Interviewer: A methionine in a loop of the target, an EthD domain-containing protein from bacteria, lies at the heart of this site, where the nanobody's CDRs converge.

The target sequence is MFKQICFFRKRPDMTMDEFMDYYENQHSQLAKKASLKPAIPNATRYVRRYLKPETNPVTGQVIDPGYDCLMEIWWNSREDFENSQRIISNPERLPFVKEDEKNLFASHDNPVVSVIEEYDSPMGPNGEKTHIDLRYGD

The starting nanobody is EVQLVESGGGLVQAGESLRLSCAASGSTFDIFAMGWYRQPPGKQREGVAAIYDTGYLYYAESVKGRFAISKANAKNTVYLQMNSLRPEDTAVYYCKVMKDYRAYWGQGTQVTVSS

Computed backbone of the complex, before any changes:
């Protein structure tokens, strides 16, 4: 599994509602509107997470992380991701996405990371677990 | 710098129509978006409709099918056609222009819909 995470700031002249609406109904649909298939080659998940700063329960403070959206794309392997990048980097595809990013993001130079390790401790479907297991099902 | 002049507000009866207009002047080249917000009495300001230079149109759910936004590009003027007005549409309506990552706001025009 290969997961990429991108961090975006909305344009300062947009509200969060305008940003979510544009991202979901315009930006995420560019490939379909251009009749380009597949939209994200080999991807298994495409997730847009819109963020709201919350009160830290320990300190009582609200700290703005500086990002309005966290976006994830998942592939089954790094190879599937690399093949996807070669297809997206095609001159006929890349300009559509890059140009439209100016319409919703504050910057074109946004942080991008990959997930190097992921540990999961299921707490039960109703939150009934009383312990954090370090290795699930071992 | 962008300056905004709003007009077209007034008092109407429920079921009637109004057309708001907002003319942008000054540095109006490459306006990204023009739109309308409203502030009902005692409530927060909320988005109503917007038109983007990409051709995309936004409408709030409460106004879909009743309101239509349009733009006269040669005049840098946005219009809001408000049909089938209801008392809950009563608000101060503000024009908004987005340019160079800055938002510009009009002073607002009152729309009052009586039953």
């Amino acid at each position: 599994m290969f997961k990429q995470i991108c961090f975006f700031r909305k344009r300062p002249d947009m509200t969060m509602d305008e940003f979510m609406d544009y991202y979901e109904n315009q930006h995420s649909q560019l490939a379909k509107k251009a009749s380009l298939k597949p939209a994200i080659p080999n991807a298994t998940r495409y997730v847009r997470r819109y963020l709201k700063p919350e009160t830290n329960p320990v300190t009582g403070q609200v700290i703005d992380p500086g990002y309005d959206c966290l976006m994830e794309i998942w592939w089954n392997s790094r190879e599937d991701f690399e093949n996807s990048q070669r297809i997206i980097s095609n001159p006929e595809r890349l300009p559509f996405v890059k140009e439209d990013e100016k319409n919703l993001f504050a910057s074109h130079d946004n942080p991008v990371v990959s997930v190097i390790e992921e540990y999961d401790s299921p707490m039960g479907p109703n939150g009934e677990k009383t312990h954090i297991d370090l290795r699930y099902g071992d | 710098e962008v300056q905004l002049v709003e007009s077209g507000g007034g008092l109407v009866q429920a079921g009637e129509s109004l057309r708001l207009s907002c003319a942008a002047s000054g540095s109006t080249f490459d306006i990204f978006a023009m739109g309308w917000y409203r502030q009902p009495p005692g409530k927060q300001r909320e988005g109503v409709a917007a038109i983007y230079d990409t051709g995309y149109l936004y409408y709030a759910e409460s106004v879909k099918g009743r309101f239509a936004i349009s733009k006269a590009n040669a005049k840098n003027t946005v219009y809001l056609q408000m049909n089938s007005l209801r008392p809950e549409d009563t608000a101060v309506y503000y024009c908004k222009v987005m340019k160079d990552y800055r938002a510009y706001w009009g002073q607002g025009t009152q729309v009052t819909v009586s039953s």

How do they meet?

Designer: All structures and binding effects here are computational predictions, with no experimental measurements behind them. That methionine is Met14, touched by the binder's Phe32, Tyr52 and Met98, numbering sequentially rather than by an antibody scheme. CDR3 follows the target's loop from Arg11 to Met14, while CDR2 faces the helix carrying Asp21 to Gln26. Each round is compared with the parent sequence, the best design so far.

Interviewer: The binder's Ala103, in CDR3, just grazes the target's Asp13. I'm worried A103E might wreck binding. Should I be?

Designer: Binding is predicted to worsen, so alanine stays. No reliable pose emerges, but a new carboxylate beside Asp13 would plausibly be repelled.

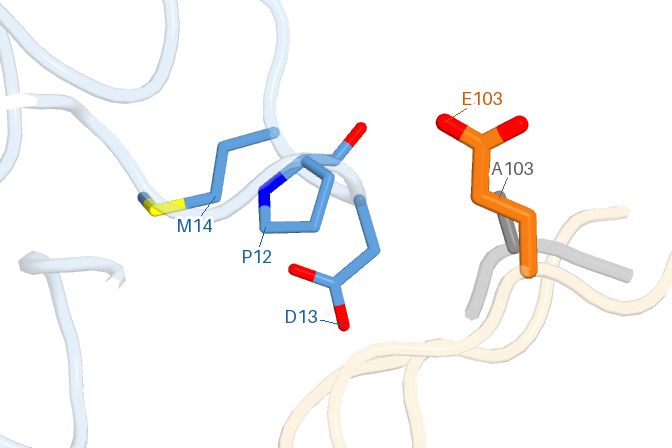
A103E near the target's Pro12, Asp13 and Met14, with the old side chain gray, the new one orange and target residues blue. These views use one predicted model apiece and draw its polar contacts as dashes; the description keeps to bonds found in a majority of the models.

Interviewer: The binder's Tyr52, in CDR2, rests against the target's Met14 and Tyr22. What happens if we go with Y52G?

Designer: Predicted binding gets weaker, and the placement becomes uncertain. Glycine probably leaves a gap where the ring covers those hydrophobic side chains. We keep tyrosine.

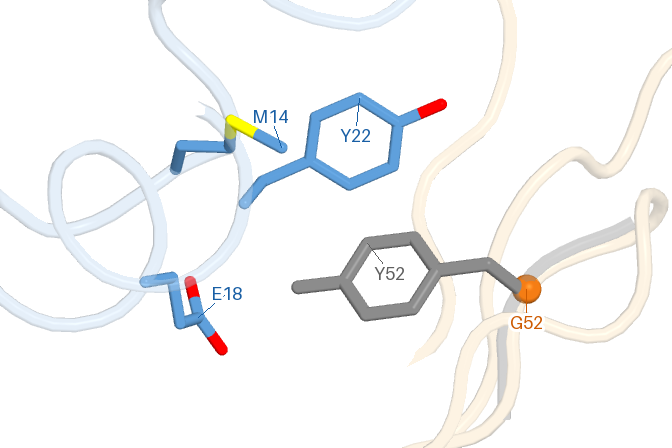
Y52G, overlaid on the parent's pose, with the target's Met14, Glu18 and Tyr22.

Interviewer: Nearby, the binder's Tyr56 hydrogen-bonds to the target's Asp21 and lies against Asn25 and Gln26. Does Y56R lose affinity?

Designer: Yes, computed affinity is lost, with no dependable pose. Arginine could in principle pair with Asp21, but a flexible chain may be a poor replacement for a flat ring along this helix. Tyr56 remains.

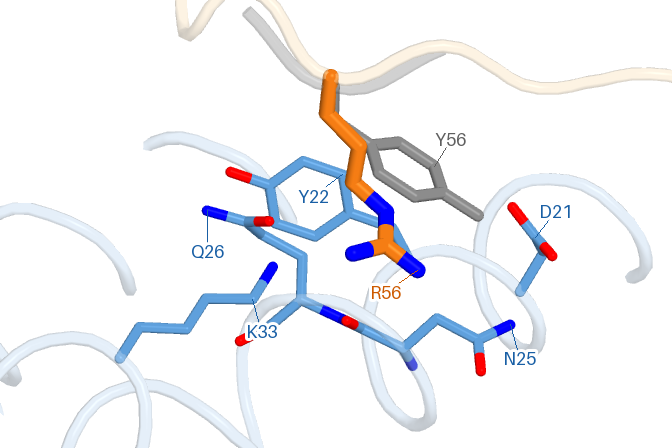
Y56R, overlaid on the parent's pose, with the target's Asp21, Tyr22, Asn25, Gln26 and Lys33.

Interviewer: Suppose Y52F and Y58T were both present in CDR2, where Tyr52 covers the target's Met14 and Tyr22, and Tyr58 leans on its Asp21. Would this be a poorer binder?

Designer: Yes, a poorer one in the prediction, and its position is unresolved. One substitution removes a hydroxyl and the other a ring; either could be responsible. Neither is kept.

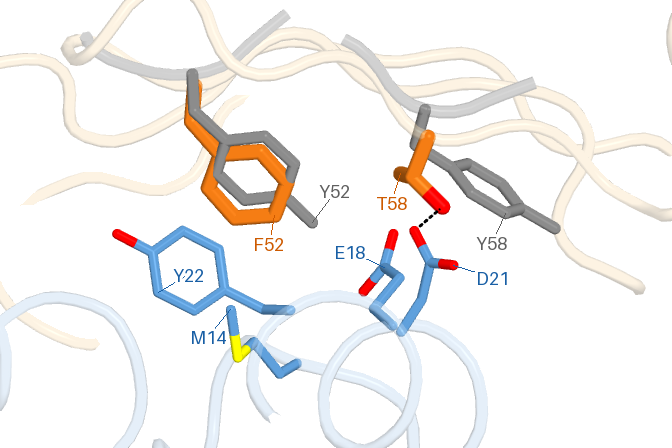
Y52F and Y58T with the target's Met14, Glu18, Asp21 and Tyr22.

Interviewer: Does Y52K, replacing that same ring over Met14 and Tyr22, reduce affinity?

Designer: It is predicted to, again without a trustworthy pose, so Tyr52 stays. Lysine would bring charge to a hydrophobic patch and, like glycine, offers no aromatic face.

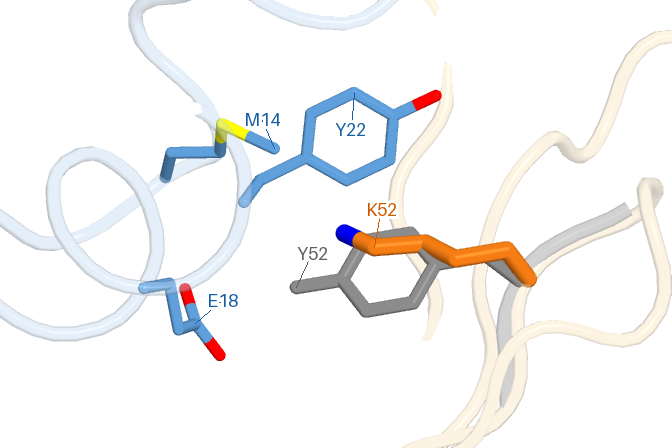
Y52K, overlaid on the parent's pose, with the target's Met14, Glu18 and Tyr22.

Interviewer: Phe32, in the binder's CDR1, nestles against the target's Arg11, Met14 and Asn103. Should I worry about F32Y?

Designer: Yes, modelled binding worsens, and no clear arrangement appears. The extra hydroxyl may lack room or a hydrogen-bonding partner. Phenylalanine is retained.

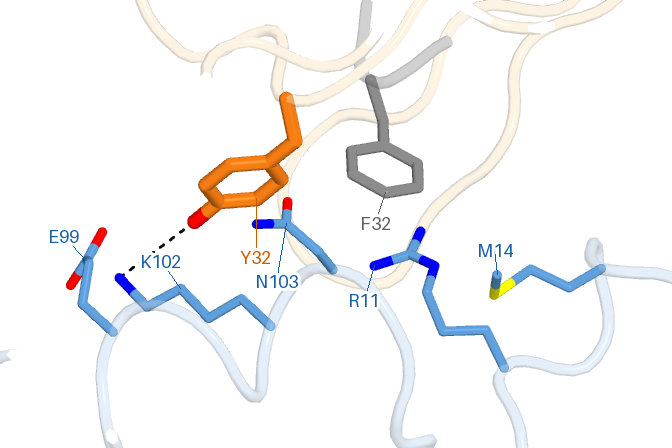
F32Y with the target's Arg11, Met14, Glu99, Lys102 and Asn103.

Interviewer: In CDR3, the binder's Tyr101 sits against the target's Arg11 and Pro12. What happens with Y101R?

Designer: Predicted binding improves, and this becomes the parent sequence. Arginine keeps those contacts and adds hydrogen bonds to the backbone of the target's Lys102 and Phe105. Its guanidinium group suits backbone carbonyls, which apparently outweighs having Arg11's positive charge close by.

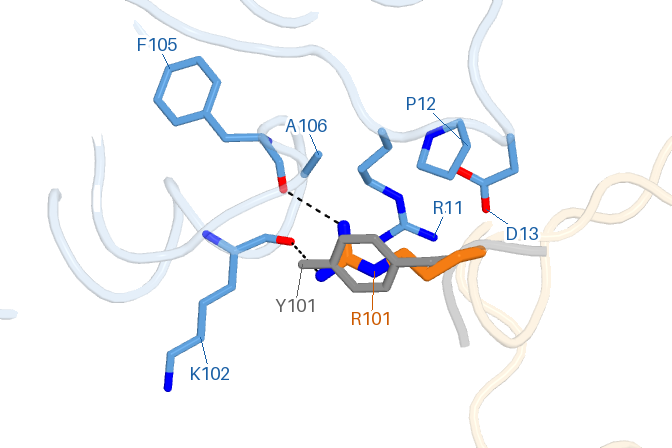
Y101R with the target's Arg11, Pro12, Asp13, Lys102, Phe105 and Ala106.

Interviewer: So Arg101 bonds to the target's backbone while sitting beside a like charge. Does R101E lose affinity?

Designer: Yes, a great deal by the prediction, and the pose becomes unreliable. Glutamate might attract Arg11, but it cannot donate hydrogen bonds to carbonyls, which seems to matter more. Arginine stays.

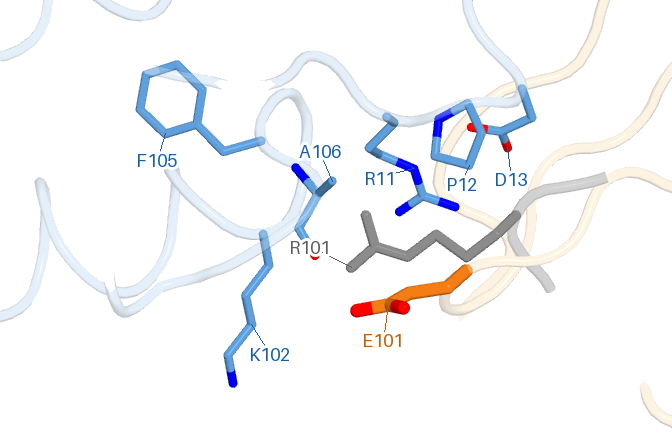
R101E with the target's Arg11, Pro12, Asp13, Lys102, Phe105 and Ala106.

Interviewer: In the current parent, CDR2's Thr54 hydrogen-bonds to the target's Tyr22 and touches its Asn103. Would T54V make a poorer binder?

Designer: No, a better one is predicted, and it joins the parent sequence. Valine gives up the hydrogen bond and the Asn103 contact, and settles against Tyr22. It is threonine's size with a methyl replacing the hydroxyl, so this spot likely prefers a compact nonpolar group.

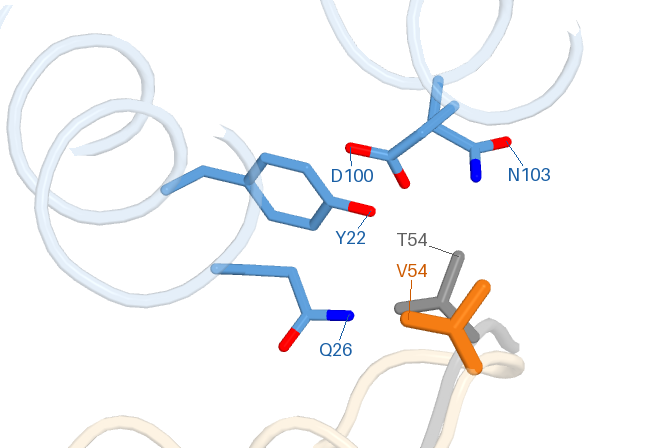
T54V with the target's Tyr22, Gln26, Asp100 and Asn103.

Interviewer: Its CDR2 neighbor Asp53 makes no lasting contact with the target. Does D53N reduce affinity?

Designer: Yes, computed affinity falls sharply, leaving no convincing pose. The contacts don't explain this; perhaps aspartate helps hold the loop's shape. We keep it.

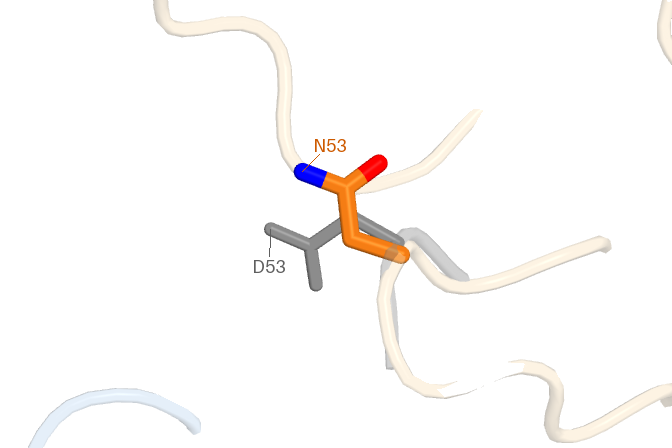
D53N, overlaid on the parent's pose, with no target residue close enough to draw.

Interviewer: With Val54 in place, the binder's Arg101 still touches the target's Arg11 and Pro12 and bonds to the Lys102 and Phe105 backbone. Should R101E worry me in this background?

Designer: Yes, binding is again predicted to worsen, though less severely. Glutamate touches only Pro12, with no salt bridge to Arg11. The lost backbone bonds remain the likely cause, and Arg101 is retained.

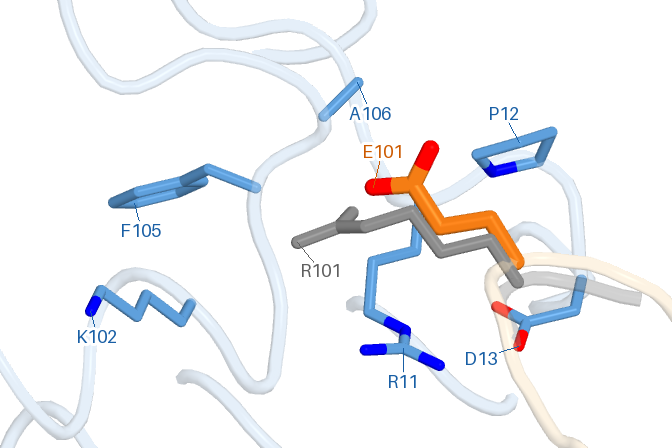
R101E in the Val54 background, with the target's Arg11, Pro12, Asp13, Lys102, Phe105 and Ala106.

Interviewer: The binder's Tyr56 now touches the target's Tyr22 as well as Asp21, Asn25 and Gln26. What happens with Y56L?

Designer: Predicted binding gets much weaker. Leucine reaches Tyr22 and Asn25 but loses Gln26 and Asp21, including the hydrogen bond. Taken with the arginine result, this suggests the helix wants both a broad ring and its hydroxyl. Tyrosine stays.

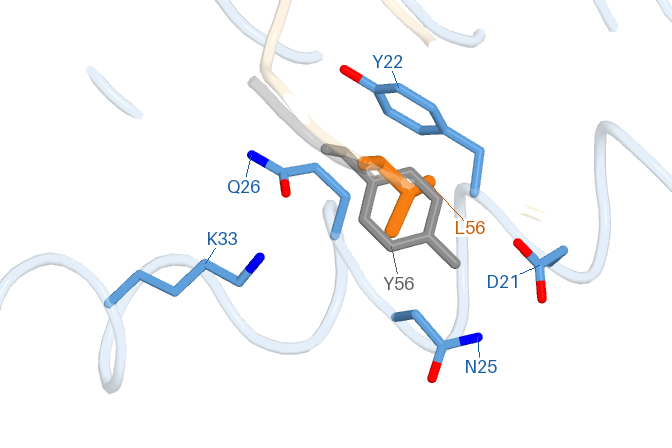
Y56L with the target's Asp21, Tyr22, Asn25, Gln26 and Lys33.

Interviewer: The binder's Phe29, in CDR1, has no consistent target contact, and its Arg102, in CDR3, only brushes the target's Asp13. Does a variant with F29S and R102E lose affinity?

Designer: No, it gains predicted affinity, and both substitutions enter the parent sequence. Ser29 makes no steady contact either, while Glu102 forms a backbone hydrogen bond to Asp13. The binder's Ala103 now rests on Asp13, and its Tyr52 and Met98 regain contact with Met14. CDR3 may be seating more snugly, but neither substitution can be credited alone.

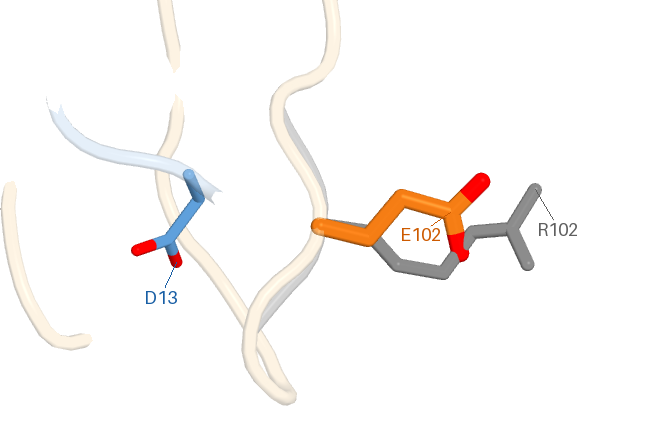
R102E with the target's Asp13.

Interviewer: Alongside its earlier contacts, the binder's Arg101 now bonds through its own backbone to Asp13. Suppose R101Q were present. Would the binder be poorer?

Designer: Yes, far poorer in the model, so arginine remains. Glutamine still touches the target's Arg11 and Pro12 and bonds to the backbone of Ala106, but the bonds to Asp13, Lys102 and Phe105 disappear. A shorter, neutral donor apparently cannot replace the guanidinium.

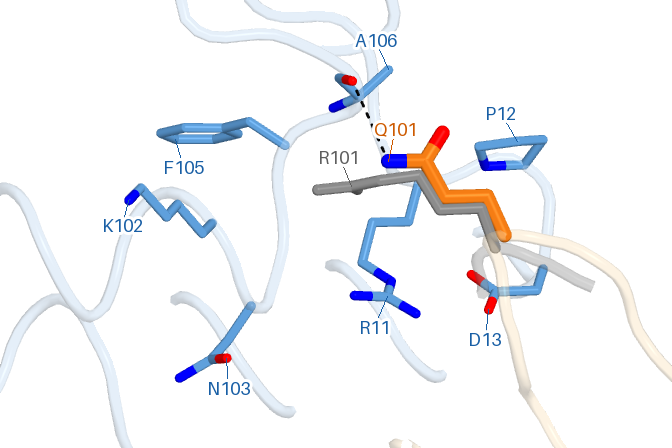
R101Q with the target's Arg11, Pro12, Asp13, Lys102, Asn103, Phe105 and Ala106.

Interviewer: The binder's Val54 now lies against the target's Tyr22 and Gln26. Does V54R reduce affinity?

Designer: Yes, the predicted drop is large. Arginine forms a salt bridge with the target's Asp100 but loses both of valine's contacts. That ion pair probably cannot repay the lost close fit, so valine stays.

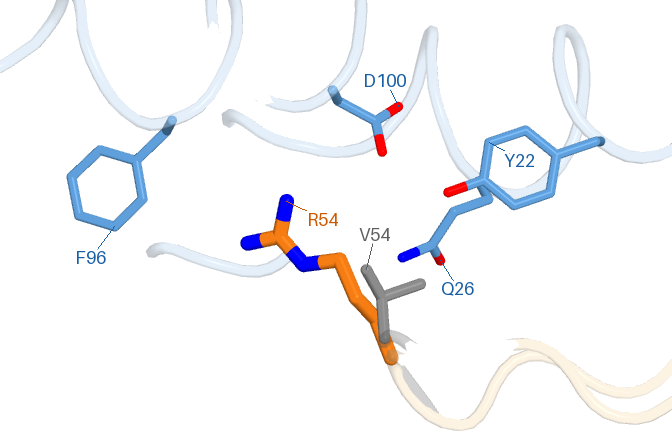
V54R with the target's Tyr22, Gln26, Phe96 and Asp100.

Interviewer: Which design comes out best overall?

Designer: The one carrying F29S, T54V, Y101R and R102E. It is predicted to bind far better than the start, with a confidently modelled interface.

Its sequence is EVQLVESGGGLVQAGESLRLSCAASGSTSDIFAMGWYRQPPGKQREGVAAIYDVGYLYYAESVKGRFAISKANAKNTVYLQMNSLRPEDTAVYYCKVMKDREAYWGQGTQVTVSS

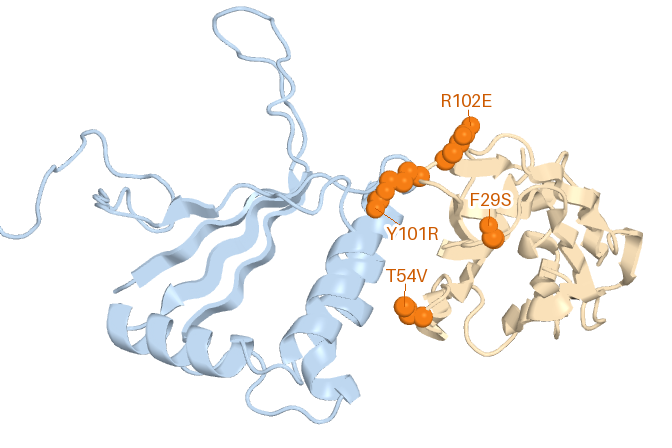
The whole final complex, with the target pale blue, the binder pale orange and the side chains that differ from the start as orange spheres.

Interviewer: What does this target want from a binder?

Designer: The predictions favor hydrophobic cover for its Met14 and Tyr22, supplied by the binder's Phe32, Tyr52 and compact Val54, with Met98 also on Met14. They favor tyrosine at binder position 56, spanning the helix and bonding to Asp21, and arginine at 101, reaching the backbone of the target's Lys102 and Phe105. The binder's Tyr37 and Lys96 engage Glu18 in both the starting and final models, though no round tests them.

The predictions argue against stripping the ring from binder position 52 or 56, adding a hydroxyl at 32, putting an acid at 101 or 103, or neutralizing Asp53. Here they favor close packing and backbone hydrogen bonds over a charge chosen simply to oppose a nearby one.